The target is the DUF4911 domain-containing protein from Deferribacterales.

Target sequence: MTDLYSVRIKFTTDKKNIIYINSIMDSYEGLGIVRTIDKKEGKVVVYSTNGLYKYAMEVLDALKSEGVKIENLTIEESESVDEW

Starting binder sequence: SLQMKRRMLKRIIRRLKKNLELVIDGITEADLDGFEFELKSLGSKVANGKESIDSALAKMRKYMQNNFDLSEEQINVLLLMVKEYFEIAKQ

Computed backbone of the complex, before any changes:
Amino acid sequence: MTDLYSVRIKFTTDKKNIIYINSIMDSYEGLGIVRTIDKKEGKVVVYSTNGLYKYAMEVLDALKSEGVKIENLTIEESESVDEW
Amino acid sequence: SLQMKRRMLKRIIRRLKKNLELVIDGITEADLDGFEFELKSLGSKVANGKESIDSALAKMRKYMQNNFDLSEEQINVLLLMVKEYFEIAKQ
């Protein structure tokens, strides 16, 4: 069994979609916590875990297939200087 | 039950407040308290038959337009949650 650790999913979206993305993420209890890095530029982070982040990615992929802008997606594990 | 109704209403308020925090720079606890107060005031009127849901929704739309820097798309999504609040309050 691997240790549990945090996984950050960072991406850019249209500001107008942030509430929608959060509402969809909330409907899947426990997948991750949505935060905004930059509200004007639509830079968003989802705080997830190594055990759950792939499910969070599936939700984001579904949103992208609906036409929600999800660009420049990166995945980070506790390596960034600012950790957000 | 009344307990369940109160829990559902509290959950919706929490969701609304988080969404406001996600998109509004510099939002204060006073801003969130004012929003919650307005929502609860209208919800009480809906529950007592003193306000229609449609009228309460129009008032909440105007409240958000006047008090927050939100796009129409953002307000429309928030109003879905506000409508759920009023529907449960009316039960």

All structures and binding effects described here are computed predictions, not experimental measurements.

## Candidate 1: Met81

Swapping binder Met81 to Phe ranks worse than the starting design, which remains the incumbent. Met81, in helix 4, only grazes target Ile19, and with Phe there the binder cannot be placed reliably. A rigid ring may fit this edge less well than a flexible chain.

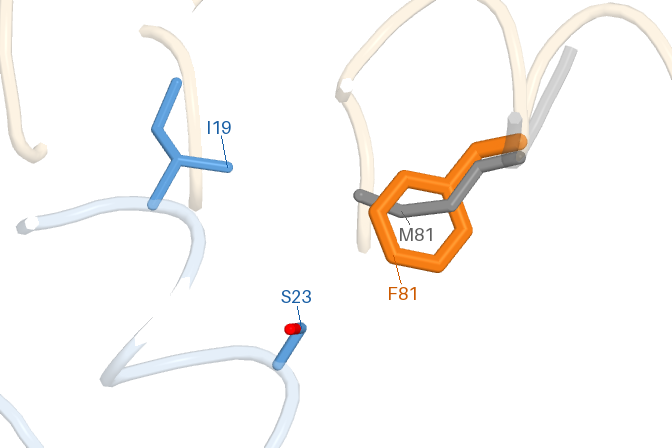
Met81 to Phe, with the old side chain in gray, the new one in orange, and target Ile19 and Ser23 in blue. The close-ups each come from a single predicted structure, whose polar contacts are dashed; a bond that most other predictions lack is treated as absent in the text.

## Candidate 2: Asp25 and Gln74

Asp25 to Leu together with Gln74 to Met is disfavored by the calculation. Binder Asp25, in a loop, brushes target Lys39 and Lys40. Gln74, in helix 4, hydrogen-bonds to the backbone of target Lys15 and rests against Lys16 and Ile19. The candidate's placement is uncertain. Removing polar groups beside lysines plausibly hurts, but neither swap can be singled out.

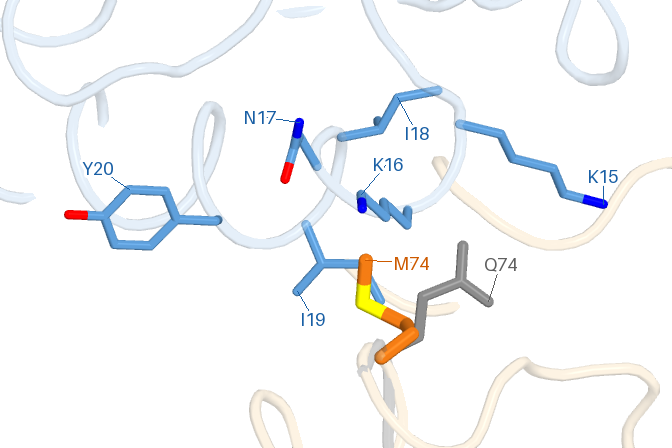
Gln74 to Met, overlaid on the earlier design's pose, with target residues Lys15 through Tyr20.

## Candidate 3: Gln74

Gln74 to Glu is far superior by the score and gives the new incumbent. Glu keeps the contacts with target Lys16 and Ile19 and trades the hydrogen bond to the Lys15 backbone for a salt bridge with that lysine. Elsewhere, binder Glu73 gains a salt bridge with target Lys16, binder Val23 a backbone hydrogen bond to Lys15, and binder Leu22 contact with Ile18. Glu probably suits this lysine pair because it adds negative charge while preserving the shape of Gln.

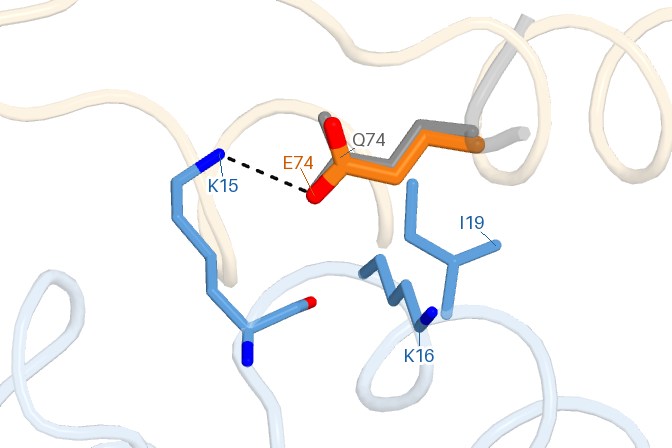
Gln74 to Glu, with target Lys15, Lys16 and Ile19.

## Candidate 4: Lys18 and Glu21

With Lys18 to His and Glu21 to Trp, both in helix 1, the binder ranks worse than the incumbent. Lys18 hydrogen-bonds to target Asn22 but lies near the like charge of Arg35, while His bonds to the backbone of target Val34. Glu21 has a backbone hydrogen bond to target Lys39, which Trp only skims. Losing the bonds to Asn22 and Lys39 may outweigh any relief from repulsion.

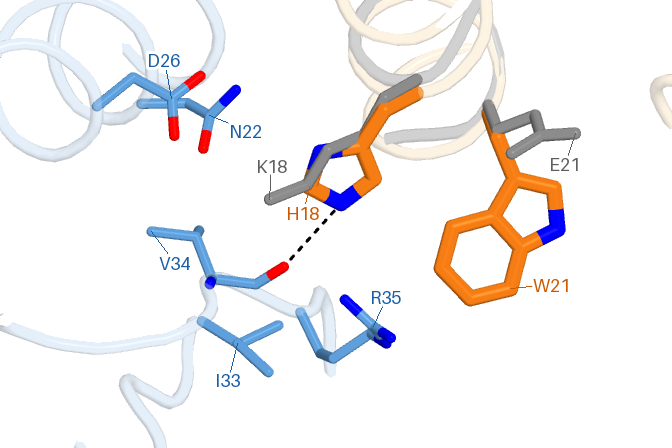
Lys18 to His and Glu21 to Trp, with target Asn22, Val34 and Arg35 among the residues drawn.

## Candidate 5: Leu22

Leu22 to His is predicted to be severely damaging. From helix 1, binder Leu22 nestles among target Ile18, Asn22, Arg35 and Thr36, making a backbone hydrogen bond to Thr36. His yields no dependable binding mode, suggesting that a flat, polar ring cannot replace the hydrocarbon that fills this site.

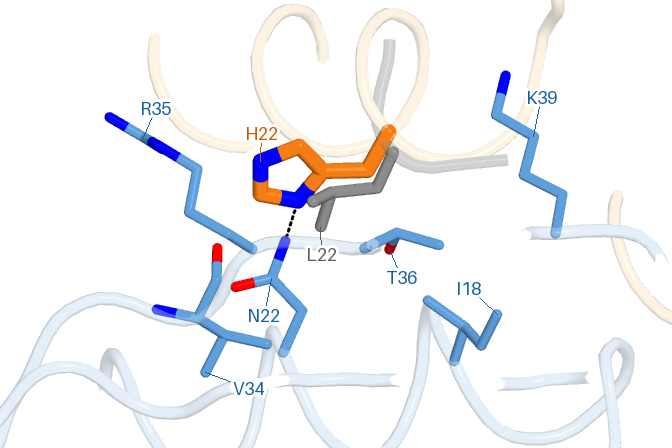
Leu22 to His, with target Ile18, Asn22, Val34, Arg35, Thr36 and Lys39.

## Candidate 6: Glu21 and Leu78

The pairing of Glu21 to His with Leu78 to Ala is inferior by the score. His21 lacks the backbone hydrogen bond to target Lys39 and hardly reaches that residue. In helix 4, Leu78 leans on target Ile19, whereas the shorter Ala makes no lasting contact. Either loss could account for the result.

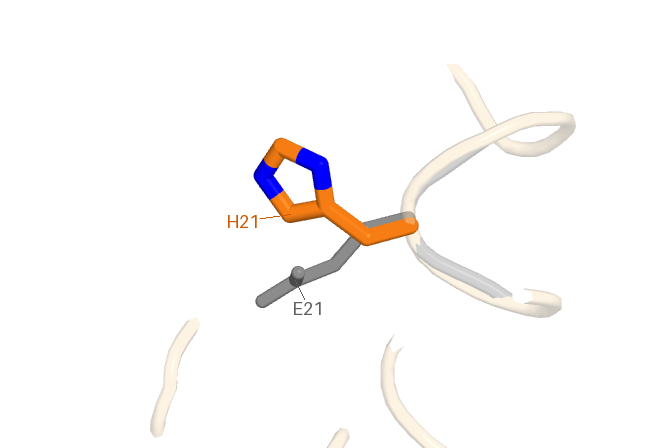
Glu21 to His, with no target residue near enough to draw.

## Candidate 7: Leu22

The calculation strongly disfavors Leu22 to Val. Where Leu fits against target Ile18, Asn22, Arg35 and Thr36, Val leaves the binder without a trustworthy placement. Val is hydrophobic too, but shorter and branched nearer the backbone, so the site appears to need reach and shape as well as nonpolar character.

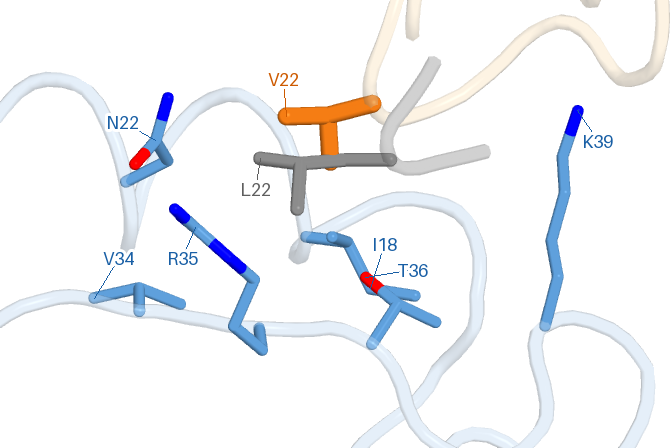
Leu22 to Val, with target Ile18, Asn22, Val34, Arg35, Thr36 and Lys39.

## Candidate 8: Leu22 and Glu74

Leu22 to Glu combined with Glu74 to Tyr ranks far worse. The first swap puts a charge where Leu meets target Ile18 and its neighbors, and the second removes the charge that pairs with target Lys15. No convincing complex emerges. Both changes look costly, though their shares cannot be separated.

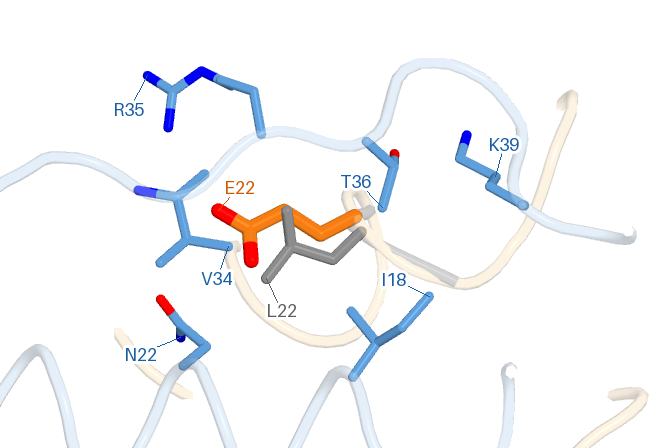
Leu22 to Glu, overlaid on the earlier design's pose, with target residues including Ile18, Asn22, Arg35 and Thr36.

## Candidate 9: Ile24 and Glu74

A binder carrying Ile24 to Glu and Glu74 to Tyr is far inferior by the score. In the incumbent, loop residue Ile24 makes a backbone hydrogen bond to target Lys39, and Glu74 pairs with target Lys15. The candidate's position on the target is unresolved. Tyr74 is a reasonable suspect because it cannot form that salt bridge, but it is not tested alone.

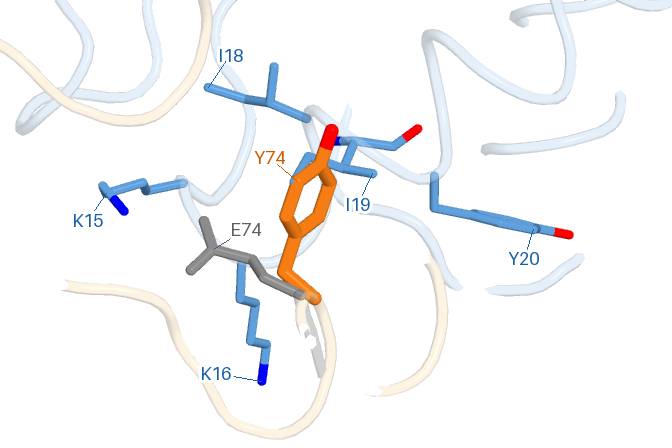
Glu74 to Tyr, overlaid on the earlier design's pose, with target Lys15, Lys16, Ile18, Ile19 and Tyr20.

## Candidate 10: Ser44 and Ala47

Ser44 to Asn and Ala47 to Lys are predicted to be tolerated together, ranking about level with the incumbent, and are not kept. Neither helix 2 position holds a contact with the target before or after. The salt bridge from binder Glu73 to target Lys16 disappears, which hints that it contributes little.

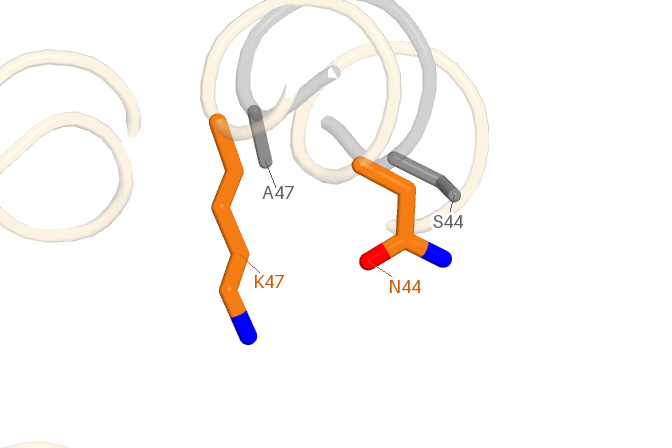
Ser44 to Asn and Ala47 to Lys, with no target residue within drawing range.

## Candidate 11: Lys83

Lys83 to Gln leaves the ranking essentially unchanged, and the incumbent stays. Although helix 4 supplies several interface residues, neither side chain at this position engages the target consistently, which fits the neutral result.

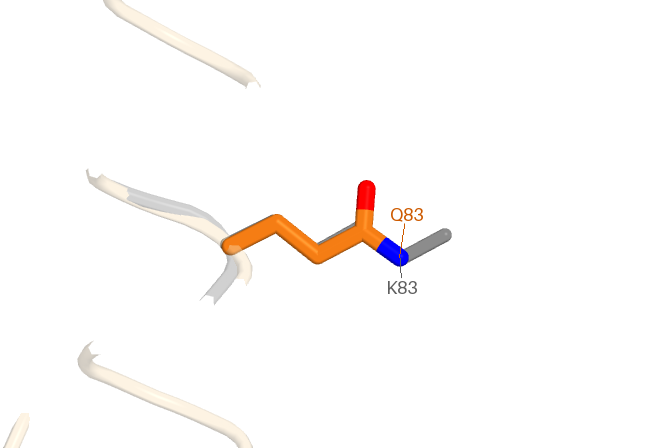
Lys83 to Gln, with no target residue close enough to show.

## Candidate 12: Asn66

The calculation is indifferent to Asn66 to Lys, and the swap is not carried forward. This helix 3 position has no persistent target contact as Asn or Lys, so the added charge presumably has little to attract or repel across the interface.

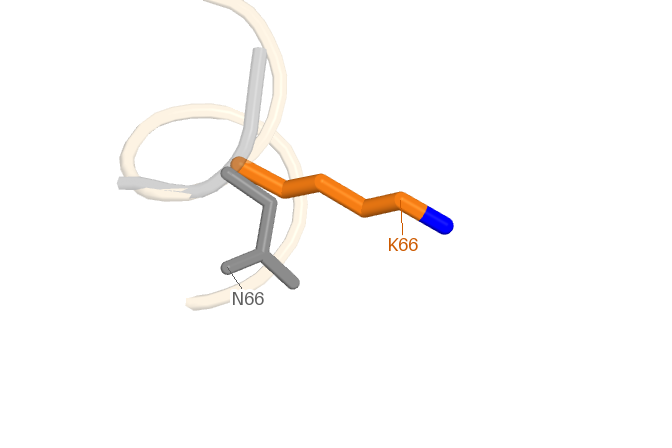
Asn66 to Lys, with no target residue near enough to appear.

## Candidate 13: Ser71 and Val77

Ser71 to Asp plus Val77 to Gln ranks about the same as the incumbent, which is retained. Binder loop position 71 only grazes target Lys16 either way. In helix 4, Gln77 lies against target Ile19 and Tyr20 just as Val does, suggesting that a polar side chain is acceptable here. Binder Glu73 again loses its salt bridge to target Lys16 without an evident net cost.

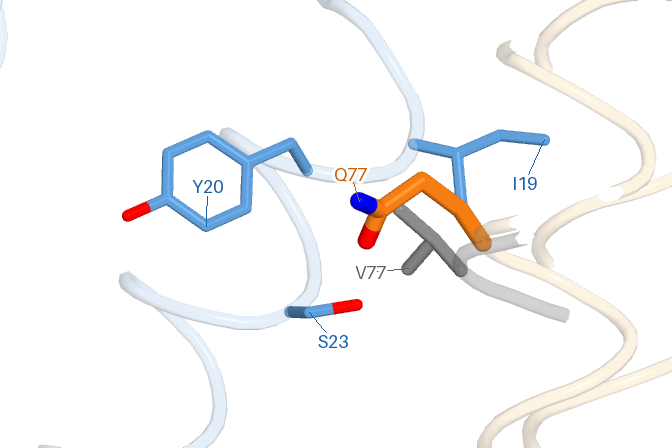
Val77 to Gln, with target Ile19, Tyr20 and Ser23.

## Candidate 14: Ala30 and Val77

Ala30 to Lys with Val77 to Asn is favored by the calculation, and both swaps enter the incumbent. Position 30, in helix 2, has no stable target contact in either form. Asn77 keeps Val's contact with target Ile19 but, in this model, not the one with Tyr20. The contacts do not explain the gain, and neither swap can take sole credit.

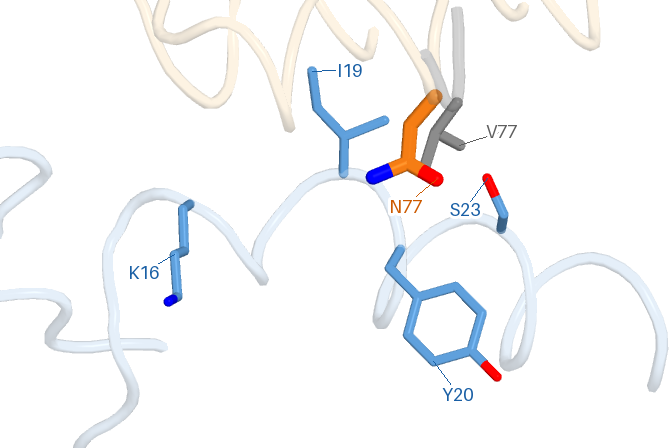
Val77 to Asn, with target Lys16, Ile19, Tyr20 and Ser23.

## Candidate 15: Ser71

Ser71 to Arg ranks far worse than the new incumbent. The small loop Ser just brushes target Lys16. Arg reaches a salt bridge with target Asp14, but also presses against Lys15, bringing two positive charges together. Repulsion or crowding at the lysine that binder Glu74 pairs with probably outweighs the new bridge.

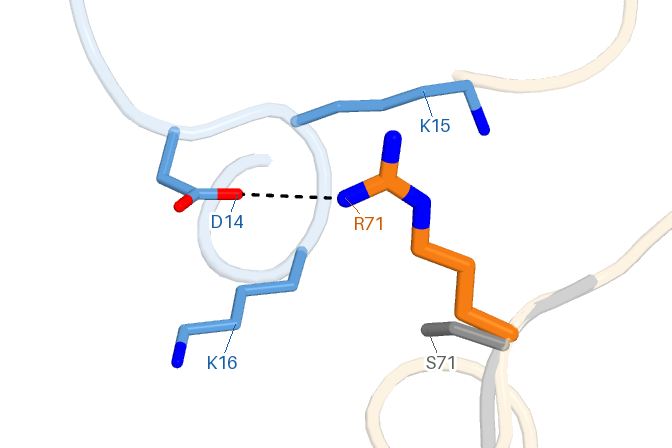
Ser71 to Arg, with target Asp14, Lys15 and Lys16.

## Candidate 16: Lys18

Changing Lys18 to Phe is predicted to be tolerated but brings no clear gain, so Lys stays. Lys hydrogen-bonds to target Asn22 and the Val34 backbone while sitting near the positive Arg35. Phe instead lies against Asn22 and Arg35. Added packing and reduced repulsion seem to roughly offset the lost hydrogen bonds.

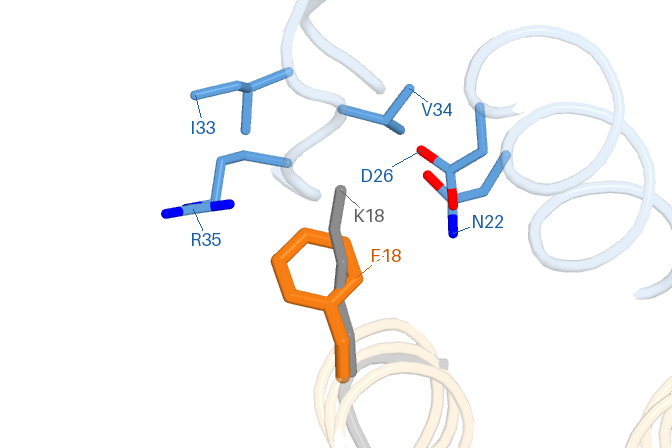
Lys18 to Phe, with target Asn22, Asp26, Ile33, Val34 and Arg35.

## Candidate 17: Phe37 and Lys83

Together, Phe37 to Lys and Lys83 to Gln are predicted to be advantageous, and the candidate becomes the incumbent. Neither position 37, in helix 2, nor position 83, in helix 4, has a sustained target contact before or after, so the contacts offer no explanation. Lys83 to Gln alone is neutral in an earlier background, which points tentatively to Lys37 or to the combination.

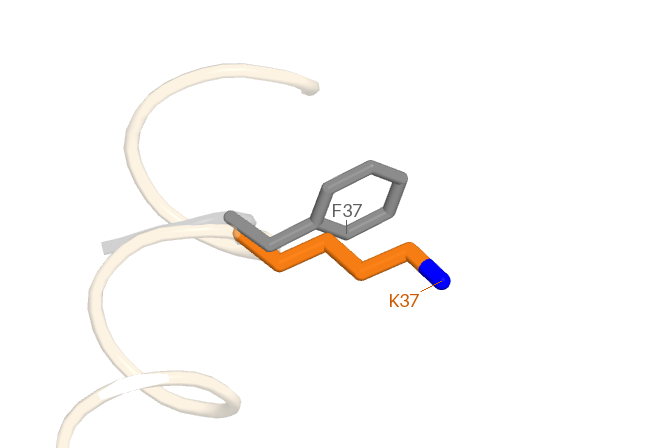
Phe37 to Lys, with no target residue close enough to draw.

## The final design

The best design overall is candidate 17, which carries Ala30 to Lys, Phe37 to Lys, Gln74 to Glu, Val77 to Asn and Lys83 to Gln. It ranks far better than the start, and its interface is predicted with confidence.

Final binder sequence: SLQMKRRMLKRIIRRLKKNLELVIDGITEKDLDGFEKELKSLGSKVANGKESIDSALAKMRKYMQNNFDLSEEEINNLLLMVQEYFEIAKQ

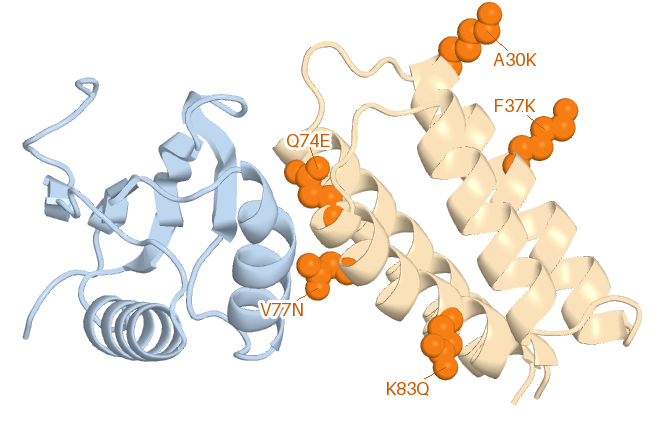
The whole final complex, with the target in pale blue, the binder in pale orange, and side chains that differ from the start as orange spheres.

## What this target wants

The predictions favor an interface built from binder helix 1, the loop after it, and helix 4. At position 22 they favor Leu, which in the final model sits among target Ile18, Asn22, Val34, Arg35 and Thr36. At position 74 they favor Glu, which pairs with target Lys15 while resting on Lys16 and Ile19.

Around these two positions, binder Asn19, Val23, Asn77 and Leu78 cover target Ile19. Position 77 accepts Val or an amide, while position 78 may need the bulk of Leu. Target Lys39 has a backbone hydrogen bond with binder Glu21 and a salt bridge with binder Asp25. Both seem worth keeping, although they, like Leu78, are changed only in paired swaps. Binder position 18 can meet target Asn22 through either a hydrogen-bonding Lys or a nonpolar Phe.

The calculations argue against shorter or polar replacements for Leu22, and against Arg at position 71 beside target Lys15. Met and Tyr at position 74 also look unpromising, though each appears only alongside another swap. Changes outside the interface are mostly neutral and sometimes accompany a predicted gain, but they offer no contact-based rule to follow.